# Side-chain swaps in an antibody Fv against a PaaI family thioesterase

The target is a PaaI family thioesterase from Corynebacterium: MSVAELLNTAISRPLTDAELSELNEINTGLDATLGVNYTVVSRKQVRAQISVAEGHLQPFGLVNGGVFCSLAESTGSLLAMILADGQPVAGVNNTTDMISSVKAGVVTVIAAPLHNGATTQLISVECFQRDRLVARTTLRTIRLEG

The starting Fv, numbered sequentially along each chain: VH: QVQLVQSGAEVKKPGSSVKVSCKASGGSFSKQIYSWVRQAPGQGLEWMGWISPLFEVTNYAQKFQGRVIITADESSNTAYMELNSLKSEDTAVYYCAKLARYEDPYTVVPLPLYIDIWGQGTMVTVSS VL: DIVLTQTPLSLPVSLGDQASISCRSSQSLLDDDDDGSVHWYLQKPGQSPKLLIYKASNRASGVPDRFSGSGSGTDFTLKISRVEAEDLGVYFCSQKDDNERITFGAGTKLELK

Here is the predicted structure of the unmutated complex.
């Protein structure tokens, strides 16, 4: 399946484990560079994880704050495209609060809709390590077709 | 607070299925996370899975993947656990439970933390 | 997956004794102030389990001061300063993994000598 076909499926129902595996196998670009692994893809939630690696770290051994911005952009934009019923969307604002530092382990990213308008979407993205909120993003997207 | 009341005891034959209900009261049903835990006679606790009704997300223990179905009915404030292809070793008390969730002013999505409220349990006996 | 190892599995006591129960986690990557990863439950005979301690050291509502929890990382301890008859039963520790899956220890039966 292509990304477009998986996205179309996600509009009407959550992706299955097999479809998630397929999505993660065809992962490219920044998501592949960061090692993003999607675990839930649906109209109500997009969830993903990364395992912290050396490439995520700033020079003093903490996860670079920009990683959280990037995770939120990827997961939130995927959710926004689903909410837009497969119409293209563009990110127009990403406001990320870095709340707690991370140095190792797994980061869980959870995107959920705040508002699905005719023109714009507002997405809340929260990053956790176990039980601790480490970053929070408000992502605004706009439908591109005019 | 939240209270959980489960359906009554059941006796089942091997190869059949059971569906245990858990009616919740005293809170916002869809915003909570409901979990199922079983305990065979004289044994420890075994987590089976949980559901977030609001986001329609389920999570199952590896051992039960493919045999257990956890659902929720918002109209009746009831969570369900269905276990298929029953065997004698599935004889156990089945508990529903509510998970405490992460809380702060930023959190939109309920993140499960620990079990804070348990139902009374439902005995399921599997015998010929 | 996380494995929680409880010791001892059986703890015979006399009323008024101190009791100490250990729970060791096979994994912990958290090296911060969040010590809330292990939770304790008491199951009295014939009853459902009930929350006793959450986030390693916080007593649930109505739990007497004689119960205390401590620990961080991989090693957690539940202590009872003076065992009473109502404390008898099976104690379970619990932890959530990175995939939001819950694991229980095998249990520690606190029983009279």

All structures and binding outcomes here are computed predictions, plausible at best, and none is measured.

## Round 1

Heavy-chain Phe55Glu, Glu56Tyr and Val108Asn accompany light-chain Glu100Tyr. Phe55 and Glu56 lie against target Lys44, Glu56 forming a salt bridge; Val108 touches target Leu114 and bonds through its backbone to Glu126; Glu100 pairs with target Arg47.

Set against the starting reference, predicted affinity comes out far behind. The variant cannot be placed reliably, so losing the salt bridges and nonpolar contacts is only a possible cause.

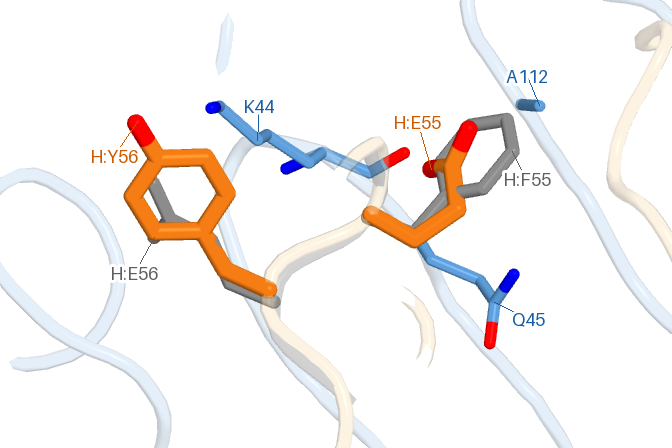
Heavy-chain Phe55Glu and Glu56Tyr are overlaid on the earlier pose, with old side chains gray, new ones orange, and target Lys44, Gln45 and Ala112 blue. Only one of the repeated predictions is pictured each time, with dashes for its possible hydrogen bonds; a bond that most other predictions lack is treated as absent in the text.

## Round 2

Heavy-chain Glu56Tyr again replaces the charge partner of target Lys44. Light-chain Leu30Gln and Asp34Asn change residues that graze target Arg130 and Asp131/Arg132, respectively.

Following these swaps, the modelled complex is far less stable and its geometry uncertain. The recurrence of Glu56Tyr suggests that Lys44 favors an acidic partner, although neither round isolates it.

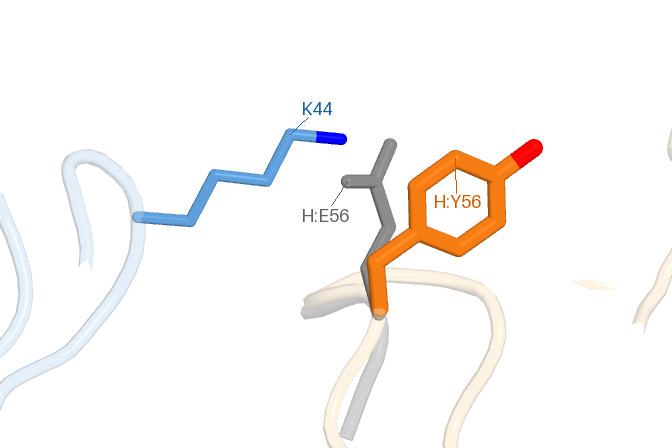
Heavy-chain Glu56Tyr is shown with target Lys44.

## Round 3

Heavy-chain Arg101Pro and Thr107Ser join light-chain Asp31Tyr and Asp35Ser. Thr107 brushes target Glu126, Phe128 and Leu133; the others make no consistent contact.

These swaps favorably shift predicted binding, and all four enter the reference. Ser107 hydrogen-bonds to target Glu126, while Tyr31 rests against target Gly105, Gln129 and Arg130. Pro101 and Ser35 remain unengaged. Heavy-chain Phe55 also reaches target Gln45 and Ala112. A better-placed hydroxyl and a ring covering additional surface plausibly share the gain.

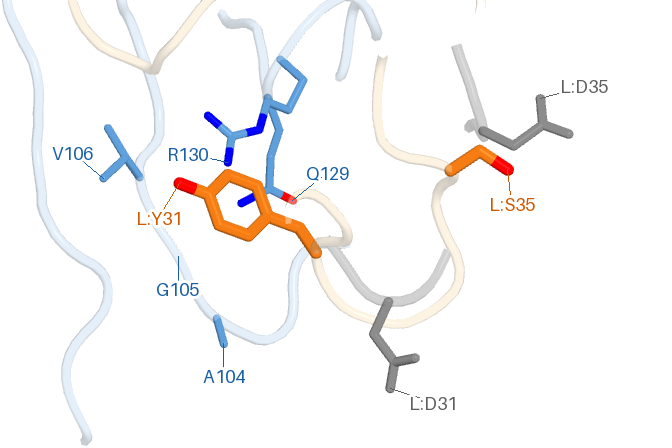
Light-chain Asp31Tyr and Asp35Ser appear with target Gly105, Gln129 and Arg130, the old binder overlaid on the new pose.

## Round 4

Heavy-chain Phe55Trp enlarges the ring beside target Lys44, Gln45 and Ala112. Light-chain Tyr31Gln replaces the ring over target Gly105, Gln129 and Arg130.

The variant's predicted affinity falls behind the reference. Trp55 retains only Ala112 and Gln31 only Arg130. Both positions cover less of the target, so either could account for the decline.

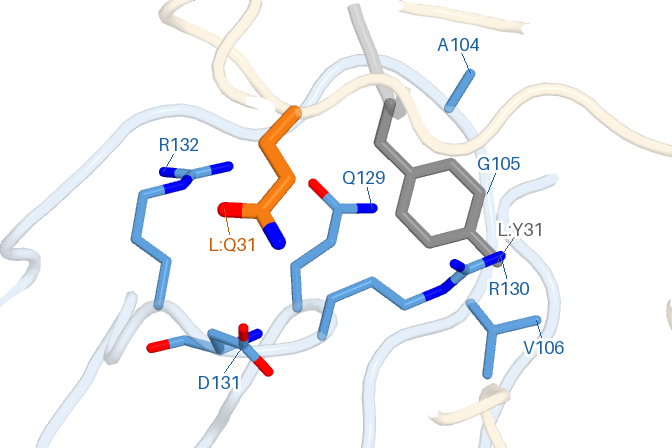
Light-chain Tyr31Gln is shown with target Gly105, Gln129 and Arg130.

## Round 5

The swaps are heavy-chain Leu54Phe, Glu56Asp and Tyr106Glu, with light-chain Asp98Gln. Leu54 skims target Lys44, Glu56 pairs with it, and the Tyr106 backbone bonds to target Arg136. Asp98 contacts target Gln49 and Val106 and forms a salt bridge with Arg130.

The computed complex is far less stable. Phe54 gains a backbone bond to Lys44 and Glu106 a salt bridge to Arg136, but the shorter Asp56 and neutral Gln98 lose their bridges. The backbone bond from heavy-chain Val108 to target Glu126 also disappears. The gains apparently fail to offset these losses.

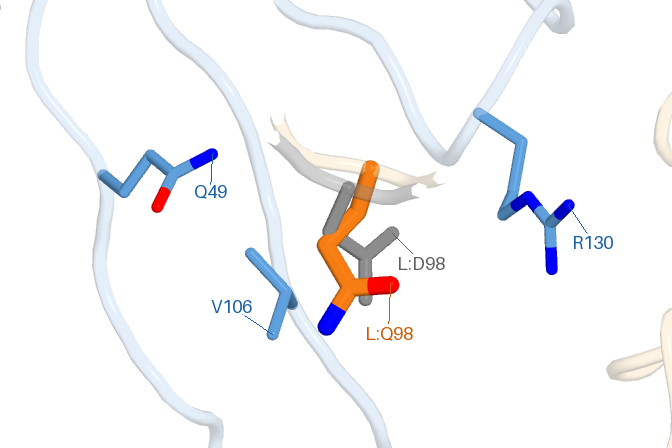
Light-chain Asp98Gln appears with target Gln49, Val106 and Arg130.

## Round 6

Heavy-chain Phe55Asn removes the ring beside target Lys44, Gln45 and Ala112. Heavy-chain Val108Pro changes the residue that touches target Leu114 and bonds to Glu126.

Placed in the reference, the pair shifts predicted binding very unfavorably. Asn55 keeps only Gln45. Pro108 contacts target Ala112, Leu114 and Ser124, but proline has no backbone NH to donate, and the Glu126 bond is gone. Heavy-chain Asp104 also approaches Glu126, so repulsion may compound the loss.

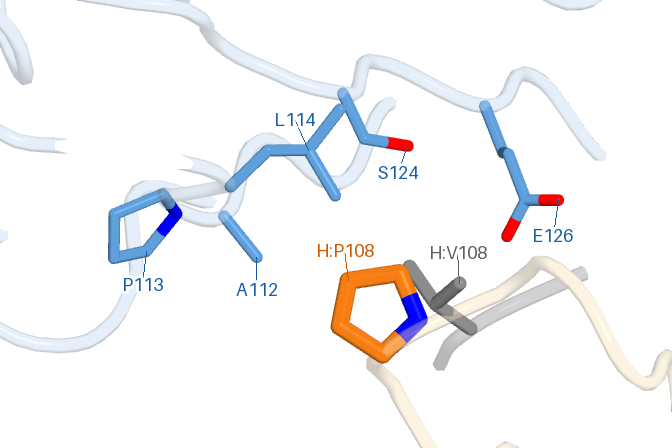
Heavy-chain Val108Pro is shown with target Ala112, Leu114, Ser124 and Glu126.

## Round 7

Heavy-chain Tyr106Ala and Val108Trp alter residues whose backbones bond to target Arg136 and Glu126, respectively. Light-chain Ser28Ala changes a marginal neighbor of target Arg130.

Predicted affinity comes out far behind the reference. Both backbone bonds survive, and Trp108 meets target Ala112 and Leu114. However, heavy-chain Phe55 loses its packing against target Lys44, as does heavy-chain Val109 against Glu126. The bulky indole may displace its neighbors, though the alanines could also contribute.

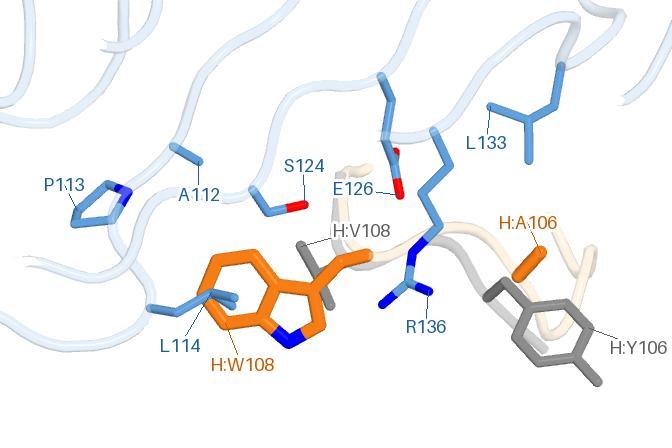
Heavy-chain Val108Trp and Tyr106Ala appear with target Ala112, Leu114, Glu126 and Arg136.

## Round 8

Heavy-chain Phe55Glu, Tyr106Glu and Ser107Gln accompany light-chain Asp98Trp. The old residues engage, in order, the target's Lys44/Gln45/Ala112 patch, Arg136, Glu126 and the Gln49/Val106/Arg130 patch.

Following these swaps, the modelled complex is far less stable, with no dependable arrangement. Removing a ring, a hydrogen-bonding hydroxyl and a salt bridge together probably weakens several attachment points.

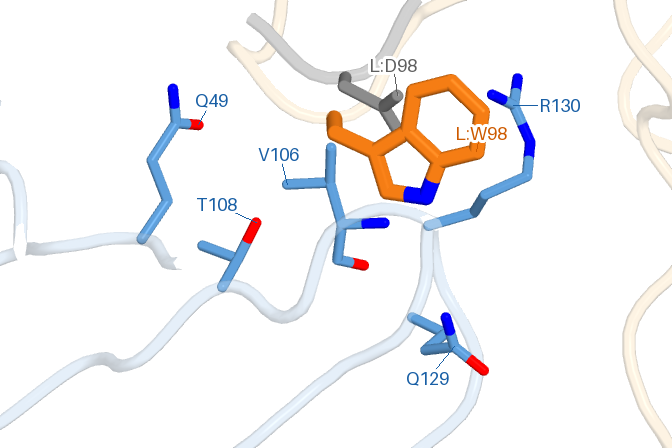
Light-chain Asp98Trp is shown with target Gln49, Val106 and Arg130.

## Round 9

The light chain receives Ser28Lys, Asp32Glu, Asp98Gly and Asn99Tyr. Ser28 and Asn99 lightly touch target Arg130 and Gln49, respectively; Asp32 bonds to the target's Lys103 backbone; Asp98 pairs with Arg130.

The set shifts predicted binding very unfavorably and leaves the pose unresolved. Removing an acid while adding a lysine near Arg130 could spoil the local charge match.

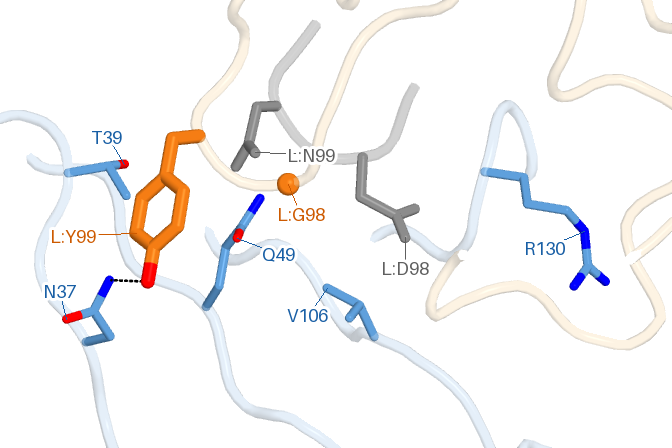
Light-chain Asp98Gly and Asn99Tyr appear with target Gln49, Val106 and Arg130.

## Round 10

The heavy chain receives Leu54Lys, Val108Thr and Leu113Ile. Leu54 grazes target Lys44, Val108 engages target Leu114 and Glu126, and Leu113 lies against target Asp131.

Predicted affinity comes out ahead, and this variant becomes the reference. Thr108 gives up Leu114 but adds a side-chain hydrogen bond to Glu126 alongside its backbone bond. Lys54 and Ile113 keep their predecessors' contacts. Heavy-chain Gln65 gains a hydrogen bond to target Asp17, and heavy-chain Tyr102 one to the Asp131 backbone. Threonine plausibly helps by offering a hydroxyl within a valine-like shape, although its share is not isolated.

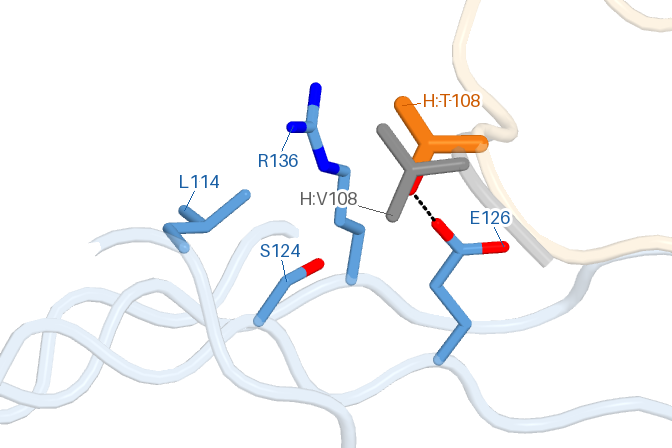
Heavy-chain Val108Thr is shown with target Leu114, Ser124, Glu126 and Arg136.

## Round 11

Heavy-chain Phe55Glu joins light-chain Tyr31Ser and Lys96Trp. Phe55 now contacts target Gln45 and Ala112, Tyr31 covers target Gly105, Gln129 and Arg130 and hydrogen-bonds to the last, and Lys96 pairs with target Asp131.

The resulting complex is predicted to be far less stable. Its contacts cannot be assigned, but losing both rings and the positive partner of Asp131 is a reasonable explanation.

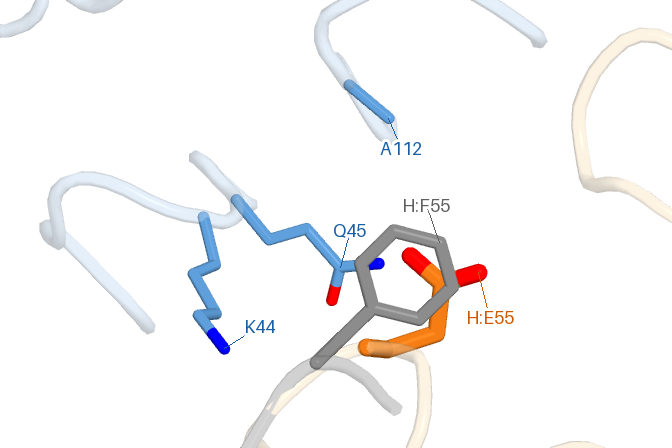
Heavy-chain Phe55Glu is overlaid on the earlier pose with target Lys44, Gln45 and Ala112.

## Round 12

Heavy-chain Pro112Asn accompanies light-chain Asp34Lys and Gly36Glu. The old residues make glancing contact with target Asp131, Arg132 and Arg130, respectively.

In the reference, these swaps shift computed binding very unfavorably. Asn112 and Lys34 hold no lasting contact, while Glu36 meets Arg130 but brings its negative charge close to Asp131. That repulsion may matter, as may losing proline's restraint on the loop.

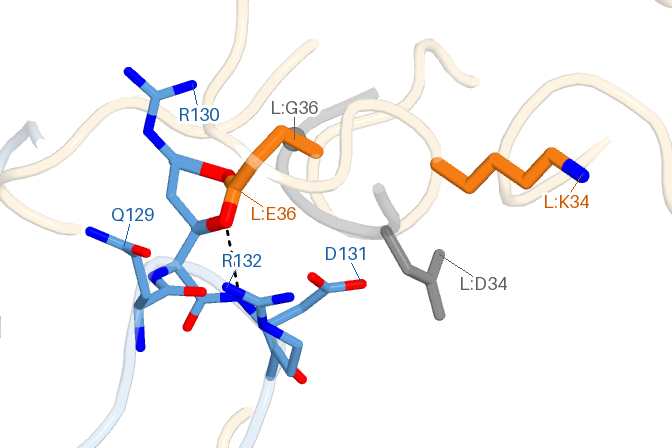
Light-chain Gly36Glu and Asp34Lys appear with target Arg130, Asp131 and Arg132.

## Round 13

Heavy-chain Asp104Leu, Ser107Asp and Pro112Arg all lie in CDR-H3. Asp104 rests against target Leu133, Ser107 bonds to target Glu126, and Pro112 skims target Asp131.

Expected affinity falls far behind the reference, and no trustworthy pose emerges. Asp107 would put a carboxylate where Glu126 had a hydrogen-bond donor, a likely penalty, though the other swaps may also reshape the loop.

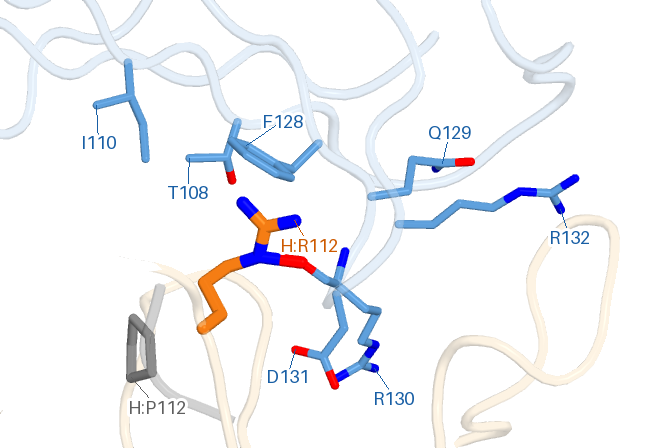
Heavy-chain Pro112Arg is shown with target Phe128, Arg130 and Asp131.

## Round 14

Heavy-chain Asp104Asn and Pro112Gln join light-chain Ser28Arg. Asp104 contacts target Leu133, while Pro112 and Ser28 just reach target Asp131 and Arg130, respectively.

Following the swaps, the modelled complex is far less stable. Asn104 keeps Leu133, Arg28 gains a backbone bond to Arg130, and Gln112 loses only a faint contact. These contacts do not explain the large drop. Every replacement of Pro112 so far accompanies a loss, suggesting a role in loop shape.

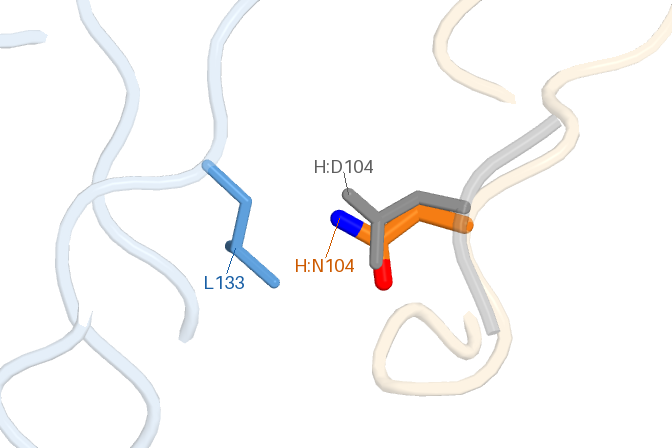
Heavy-chain Asp104Asn appears with target Leu133.

## Round 15

Heavy-chain Ser107Ile removes a hydroxyl bonded to target Glu126. Light-chain Asp32Asn neutralizes a residue that now forms a salt bridge with target Arg132.

The pair unfavorably shifts predicted binding. Ile107 settles against target Phe128 and Leu133, while heavy-chain Tyr102 and Asp104 lose contacts there. Asn32 hydrogen-bonds to target Gln129 and the Ser101 and Lys103 backbones. The new interactions seem to be worth less than those they replace.

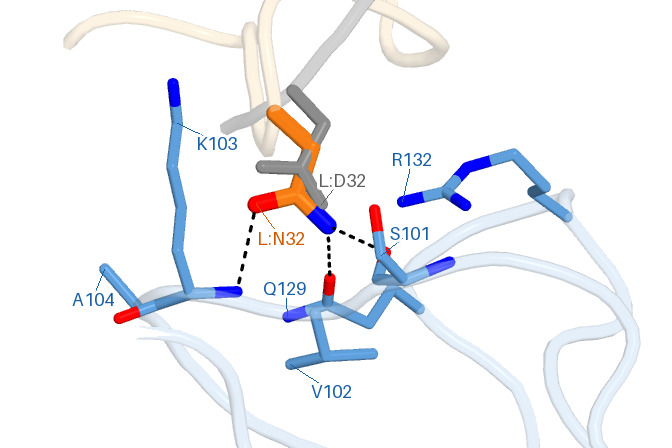
Light-chain Asp32Asn is shown with target Ser101, Lys103, Gln129 and Arg132.

## Round 16

Heavy-chain Tyr106Phe and Thr108Val each remove a hydroxyl. Tyr106 now only brushes target Glu126, Leu133 and Arg136, whereas Thr108 bonds to Glu126 through both backbone and side chain.

Predicted affinity comes out behind the reference. Val108 regains target Leu114 and keeps the backbone bond but loses the side-chain bond; Phe106 remains peripheral. This supports a preference for threonine at 108, without excluding a contribution from Tyr106.

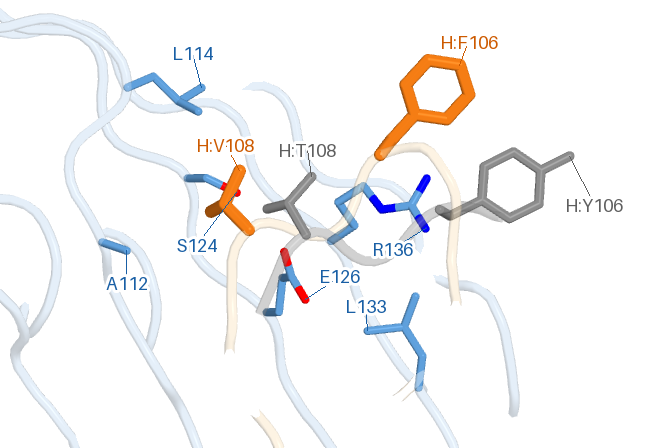
Heavy-chain Thr108Val and Tyr106Phe appear with target Leu114, Glu126, Leu133 and Arg136.

## Round 17

Heavy-chain Lys31Asp changes a residue without consistent target contact, and heavy-chain Pro110Leu one that grazes target Arg47.

Following these swaps, the computed complex is more stable, and both enter the reference. Neither new residue steadily touches the target. Elsewhere, heavy-chain Tyr102 trades bonds to the target backbone for packing against Leu133, heavy-chain Val109 reaches target Phe128, and light-chain Asn99 bonds to target Gln49. Any benefit appears indirect, perhaps through an adjustment of CDR-H3.

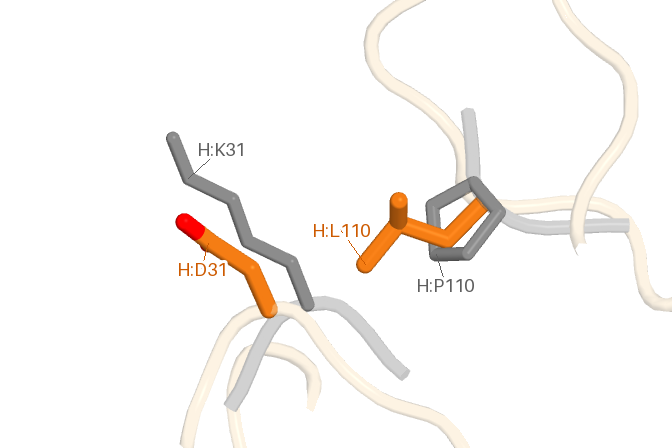
Heavy-chain Pro110Leu and Lys31Asp are shown, with no target residue near enough to draw.

## The resulting design and what the target favors

The best design overall comes from round 17: VH: QVQLVQSGAEVKKPGSSVKVSCKASGGSFSDQIYSWVRQAPGQGLEWMGWISPKFEVTNYAQKFQGRVIITADESSNTAYMELNSLKSEDTAVYYCAKLAPYEDPYSTVLLPIYIDIWGQGTMVTVSS VL: DIVLTQTPLSLPVSLGDQASISCRSSQSLLYDDDSGSVHWYLQKPGQSPKLLIYKASNRASGVPDRFSGSGSGTDFTLKISRVEAEDLGVYFCSQKDDNERITFGAGTKLELK

It carries heavy-chain Lys31Asp, Leu54Lys, Arg101Pro, Thr107Ser, Val108Thr, Pro110Leu and Leu113Ile, with light-chain Asp31Tyr and Asp35Ser. Its predicted binding is far better than that of the starting design, and its interface is confidently modelled.

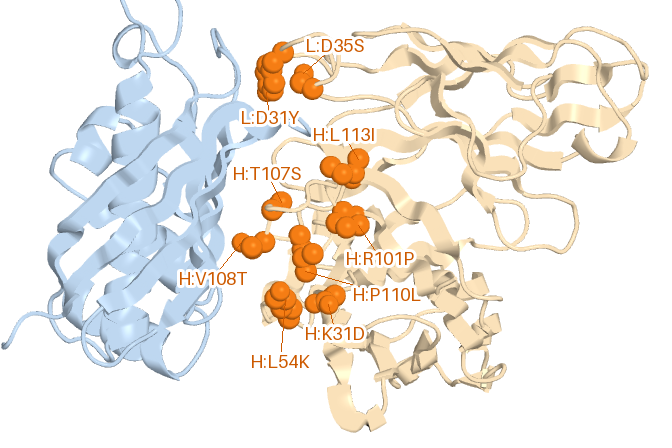
The whole final complex shows the target in pale blue, the binder in pale orange and side chains that differ from the start as orange spheres.

Because the swaps come in groups, individual preferences remain inferences. The predictions favor small hydroxyl-bearing residues at heavy-chain 107 and 108, facing target Glu126. In the final model Ser107 bonds through its side chain, while Thr108 retains only its backbone bond. Nearby, heavy-chain Tyr102, Val109 and Leu111 supply aromatic and aliphatic cover for target Ile110, Phe128 and Leu133.

Around this center, the predictions favor phenylalanine at heavy-chain 55 against target Gln45 and Ala112, and tyrosine at light-chain 31 over target Gly105, Gln129 and Arg130. They also favor matched charges: heavy-chain Glu56 with target Lys44, light-chain Lys96 with target Asp131, and light-chain Asp98 with target Arg130.

They disfavor shortening or neutralizing those charged partners, placing acids beside target Glu126 or Asp131, putting proline or a bulky ring at heavy-chain 108, and replacing heavy-chain Pro112, however slight its own contact.